# Designing a minibinder against a Papilio xuthus protein

The target is keratin-associated protein 9-9-like isoform X1 from Papilio xuthus, possibly just one domain of it.

Target sequence: MYSYQRYLPILIISMTTMTYILTQEFYVQNVQEDCFAECNGSACVANCTGNNTRAKASGFESVAWSSNPGSVSQCFGIFCKSGCDGVGTACTSSCFGQICRNACFGVKCVSNCTGEGCETVCRGRECTSTCHSDNCIAYCKGPNCTATCLGHKCSSFRDISRDPGDVTIAPSESENRQEAILIH

Starting binder: MSEKEKKFKKRVEEVVKKAKEKGAKVKKKSDNVYLIEKDGRKFLLNDDEKYSKYDLEELEELLK

All structures and binding outcomes here are computed, not measured.

## Step 1

Q: What do K29->Y, N46->V and Y51->F do to the starting binder?

A: It is predicted to bind far worse, so the start remains the running best. Originally, strand residues K29 and N46 hydrogen-bond to target S155 and E119, and helix residue Y51 to the backbone of target S82. The variant has no reliable placement, and no single change can be blamed.

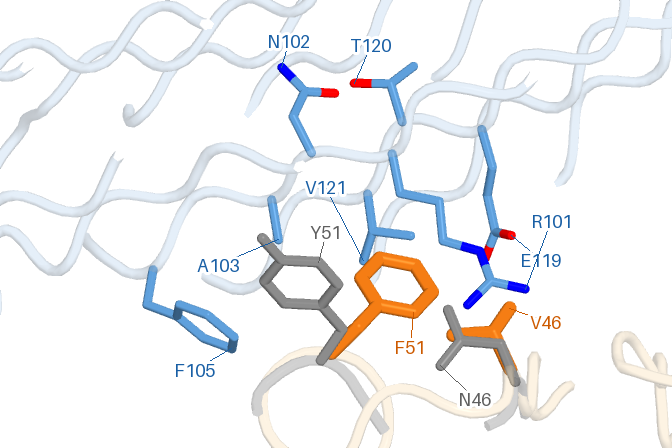
Y51->F and N46->V, overlaid on the earlier pose near target R101, A103 and E119, with old side chains gray, new ones orange and target residues blue. Here and below, any dashes link polar atoms that lie close in one sampled model; the text counts only contacts that most of the models share.

## Step 2

Q: How does the binder fare with K42->N and E58->L?

A: Predicted binding is far worse, and both are dropped. Leucine cannot keep the salt bridge from E58, in the second helix, to target K141. K42, in the third strand, bonds to target Y139 through its backbone, which asparagine shares. Without a dependable pose, the cause stays open.

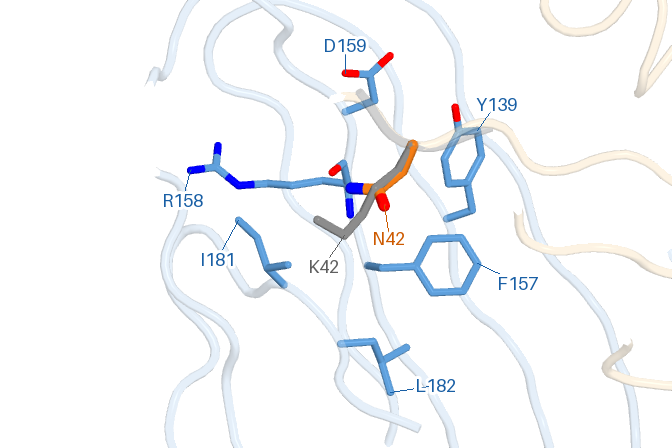
K42->N, overlaid on the earlier pose near target Y139, F157 and D159.

## Step 3

Q: What follows from K4->R, N32->D and K50->M?

A: This design is expected to be a stronger binder and becomes the running best. Position 4 still lacks steady contact, and loop position 32 only grazes target R101. M50 rests against target W65 as lysine did, and an uncharged side chain may suit that ring better. Binder Y51 leaves W65 and gains a hydrogen bond to the backbone of R101.

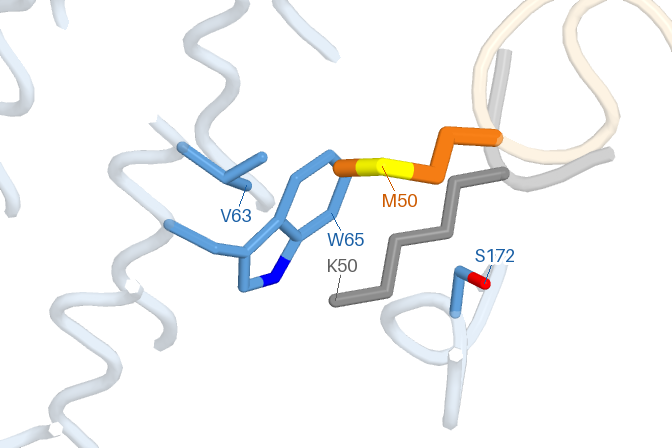
K50->M beside target V63 and W65.

## Step 4

Q: What about R41->L with Y51->D?

A: The pair is predicted to bind far worse and is set aside, with no trustworthy pose. In the third strand, R41 has a salt bridge to target D159 that leucine cannot form. Y51 lies against target K81, R101, N102 and A103, a surface that a short, charged aspartate probably covers poorly.

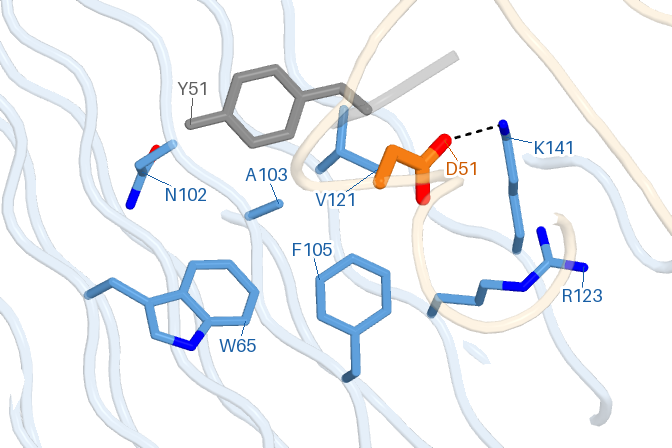
Y51->D near target N102, A103 and F105.

## Step 5

Q: How do K29->M, R41->E and L44->Y affect binding?

A: The binder is predicted to bind better, and all three are kept. R41 sat near the like charges of target K141 and R162; E41 forms salt bridges with both, though it now faces the like charge of target D159. On the same strand, Y44 keeps leucine's packing against target I137 and Y139, reaches V121 and hydrogen-bonds to E119. M29 touches target F157 as before. Better charge matching and the new hydrogen bond may both help.

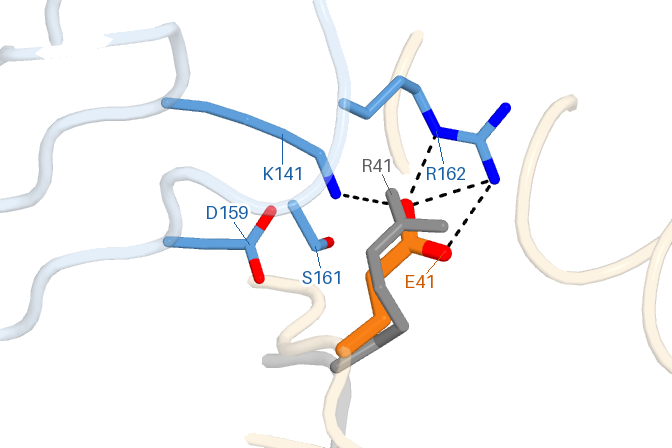
R41->E among target K141, D159, S161 and R162.

## Step 6

Q: What happens with G40->S, K42->W and D55->L?

A: A far weaker binder is expected, so none is kept. Loop residue G40 only brushes the target, while K42's backbone bonds to target Y139, K141 and D159. Helix residue D55 forms salt bridges with target R123 and K141 and a hydrogen bond with Y139, all impossible for leucine. The variant's placement is too uncertain to separate these effects.

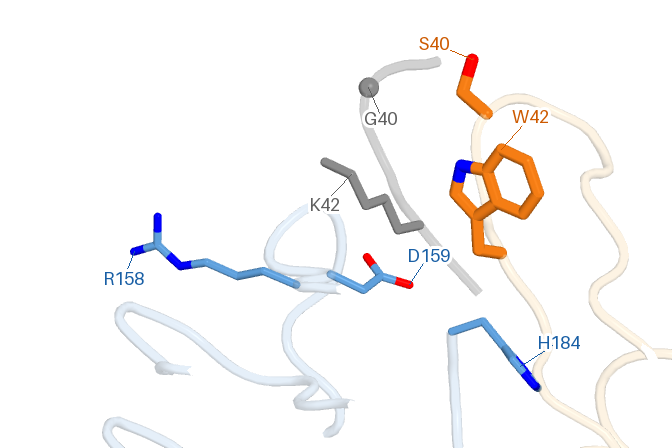
K42->W and G40->S near target R158, D159 and H184.

## Step 7

Q: And D55->F alone?

A: It is predicted to bind far worse and is discarded. No convincing pose emerges, but this time only one change is responsible. As with leucine, a nonpolar group replaces the carboxylate between target R123 and K141, suggesting that this site needs negative charge.

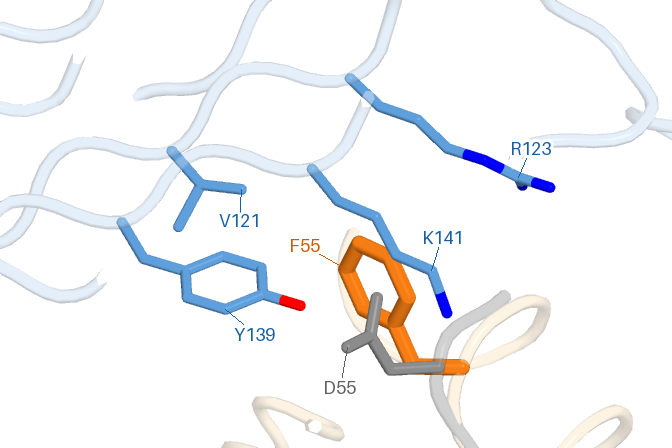
D55->F beside target R123, Y139 and K141.

## Step 8

Q: Where do D47->E and Y54->L lead?

A: They lead to far worse predicted binding, and the running best stands. Loop residue D47 pairs with target R101, and helix residue Y54 lies against target F105 and R123. Glutamate keeps the charge but adds length, while leucine gives up the ring. Either could matter, as the variant has no settled pose.

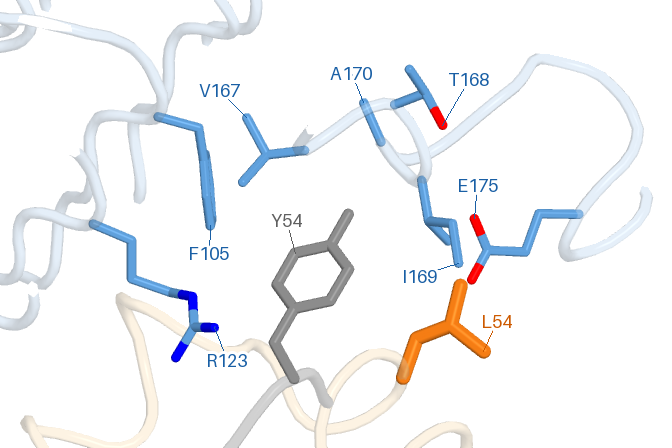
Y54->L, overlaid on the earlier pose near target F105 and R123.

## Step 9

Q: What is the effect of E41->D and N46->T?

A: The variant is expected to be a far weaker binder and is dropped. Its pose is unreliable, but shorter reach is a possible cause. Aspartate may fall short of target K141 and R162, and threonine may miss N46's hydrogen bond to target E119.

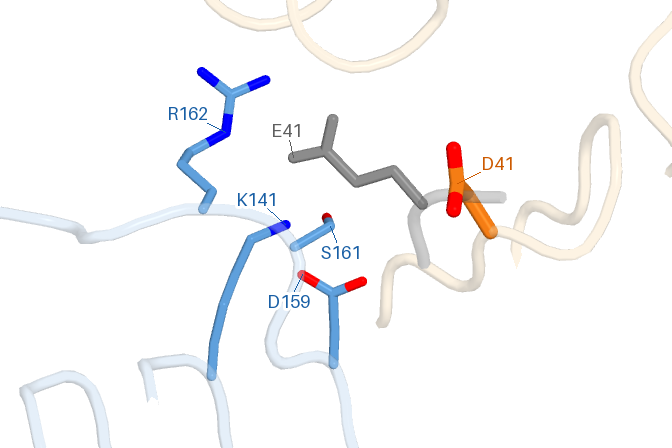
E41->D, overlaid on the earlier pose near target K141, D159 and R162.

## Step 10

Q: What does L35->I do in the second strand?

A: The design is predicted to bind better, and I35 carries forward. Both side chains rest on target F157, so the contacts do not explain the gain. Isoleucine's branching generally favors strands, which may help.

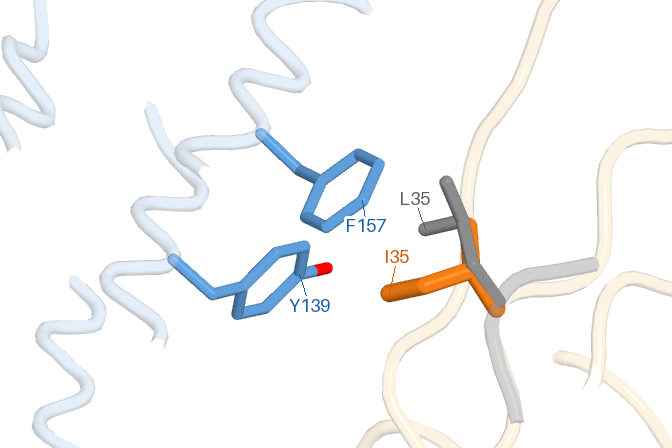
L35->I near target Y139 and F157.

## Step 11

Q: How do E5->Q and Y51->F fare?

A: A stronger binder is expected, and both join the running best. Q5, in the first helix, goes from no steady contact to grazing target H184. F51 loses tyrosine's hydrogen bonds to the target backbone but still covers K81, R101, N102 and A103. The ring thus seems to matter more than the hydroxyl, and Y51->F alone is unlikely to explain step 1.

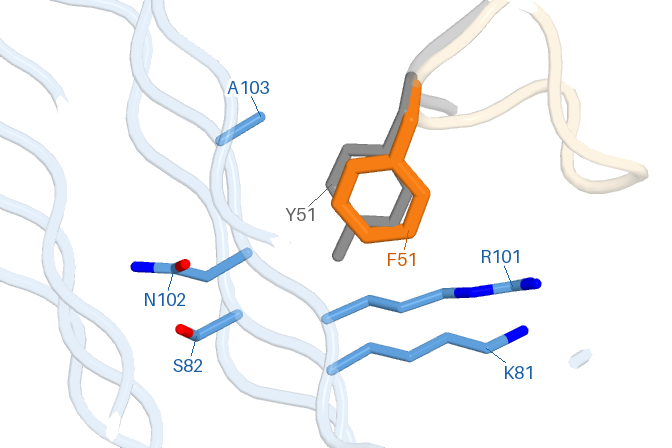
Y51->F against target K81, R101, N102 and A103.

## Step 12

Q: What comes of A24->G and V33->T?

A: Predicted binding is better, so both stay. Loop position 24 has no steady contact either way. In the second strand, valine only skimmed target E119, whereas the similarly shaped threonine packs against it and donates a hydrogen bond, a plausible source of the gain. Binder N46 loses its own bond to E119, while K42 gains contact with target F157 and M50 with target V63.

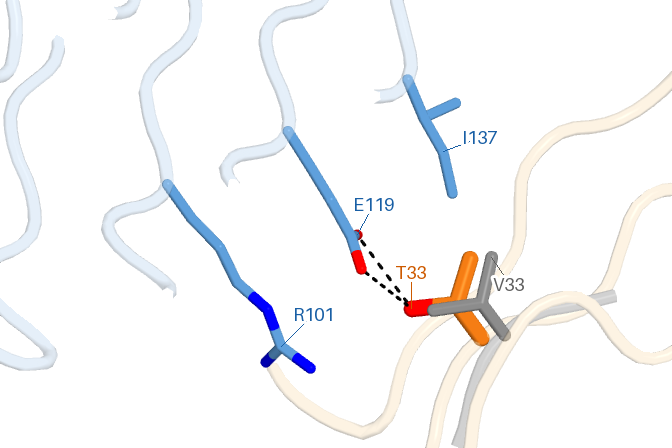
V33->T near target R101, E119 and I137.

## Step 13

Q: What if the N-terminal end takes S2->D and R4->E?

A: The binder is predicted to bind worse, and neither is kept. S2 only grazed target I183, but R4 by now packs there, pairs with target E179 and hydrogen-bonds to the backbone of N176. Neither acidic replacement holds a steady contact, perhaps because E179 repels them. Binder M50 and Y54 also lose their contacts with target I181 and R177, respectively.

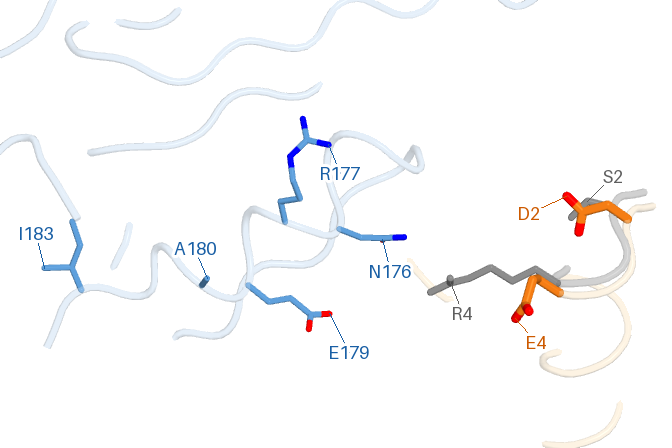
R4->E and S2->D near target N176, E179 and I183.

## Step 14

Q: How does Y44->K compare?

A: It is expected to be a far weaker binder, so Y44 stays. Lysine turns the hydrogen bond with target E119 into a salt bridge and still touches V121 and Y139, yet binder E41, K42 and M50 each lose packing. A flexible, charged chain probably fills this largely hydrophobic patch less well than a ring.

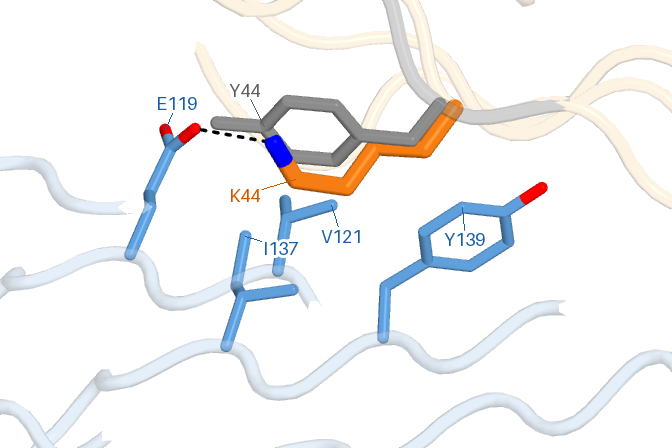
Y44->K among target E119, V121, I137 and Y139.

## Step 15

Q: What results from M29->Q, F43->Y and E58->L?

A: This combination is predicted to bind worse and is not adopted. Q29 keeps its packing on target I137 and F157 and adds a hydrogen bond to S155, while strand position 43 stays marginal. L58 still touches target R162 but forfeits salt bridges to R123, K141 and R162, the likeliest cost. Binder E41 also loses its pairing with K141.

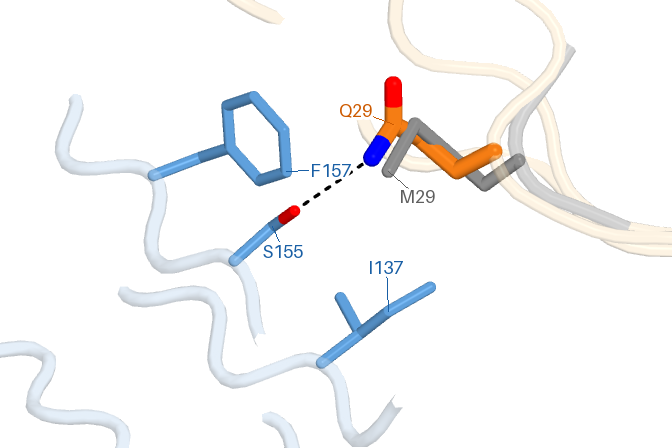
M29->Q beside target I137, S155 and F157.

## Step 16

Q: How about Y44->F, N46->Q and E58->Y?

A: Binding is predicted to be far worse, leaving the running best in place. F44 keeps the packing but cannot hydrogen-bond to target E119. Q46 takes up such a bond but leaves target R101. Y58 loses glutamate's salt bridges and all steady contact, which fits a need for charge there, though the changes are not separated.

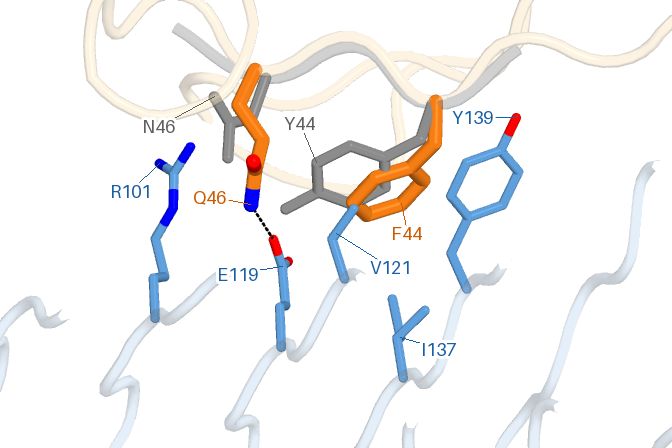
Y44->F and N46->Q near target R101, E119 and Y139.

## Step 17

Q: What do D32->N and F43->L bring?

A: The expected result is a far weaker binder, and both are dropped. Position 32 still just brushes target R101, and L43 packs on target K141, which phenylalanine only grazed. These contacts do not explain the fall. Binder K42 loses its backbone bond to K141 and R4 its salt bridge to target E179, so the effect may be indirect.

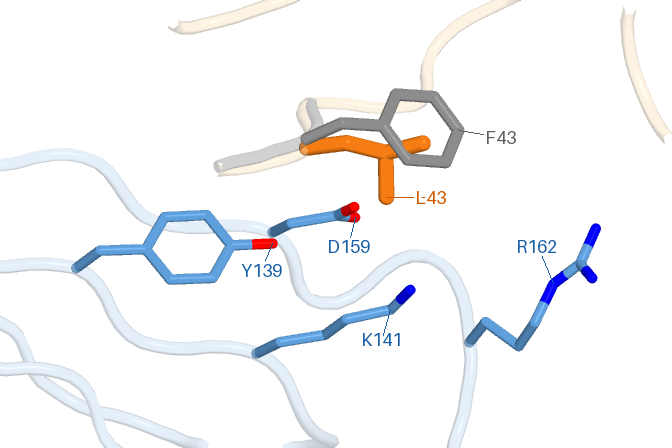
F43->L near target Y139, K141 and R162.

## Step 18

Q: What happens with E14->K, K42->I and M50->P?

A: The variant is predicted to bind about as well, and the running best is retained. Position 14, in the first helix, stays clear of the target. I42 loses contact with target F157 but preserves the backbone hydrogen bonds, so lysine appears dispensable there. P50 keeps target W65 and I181, trading V63, K81 and S82 for A180. Binder D32 and D48 replace D47 as salt-bridge partners of target R101.

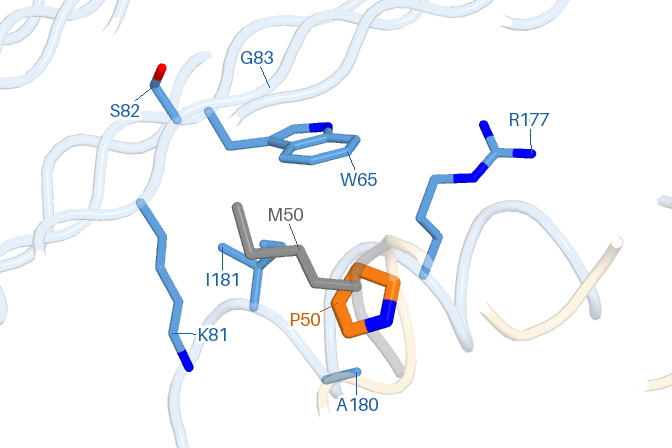
M50->P near target W65, A180 and I181.

## The best design

The design from step 12 is best overall and is predicted to bind far better than the start.

Final binder: MSERQKKFKKRVEEVVKKAKEKGGKVKKMSDDTYIIEKDGEKFYLNDDEMFSKYDLEELEELLK

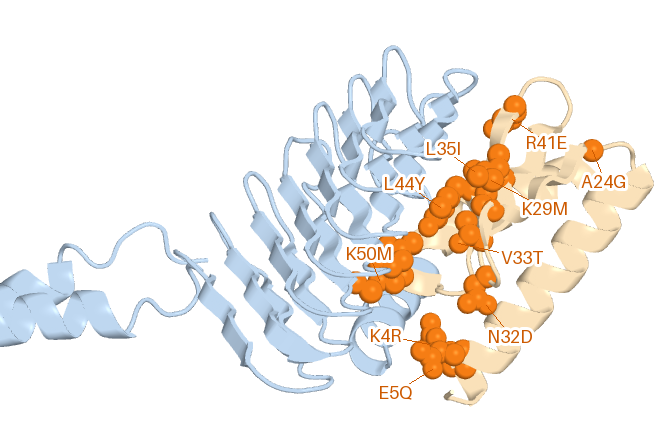
The whole final complex, with the target pale blue, the binder pale orange and side chains that differ from the start as orange spheres.

## What this target wants

The predictions favor acidic binder residues facing the target's basic ones: E41, D55 and E58 around R123, K141 and R162, with D47 at R101 and D48 at K81. The acidic target E179 pairs with binder R4, and target E119 takes hydrogen bonds from T33 and Y44.

They also favor rings at binder positions 44, 51 and 54, and hydrophobic packing from M29 and I35 on target F157 and from M50 on W65. Position 42 contributes mainly through its backbone. The single-change evidence covers only positions 35, 44 and 55; the rest is inferred from combinations.

The models argue against nonpolar residues at 55 or 58, lysine at 44, aspartate at 51 and acids at 2 and 4. N46 and F43 also warrant caution, since every variant altering them is predicted to bind worse, though always alongside other changes.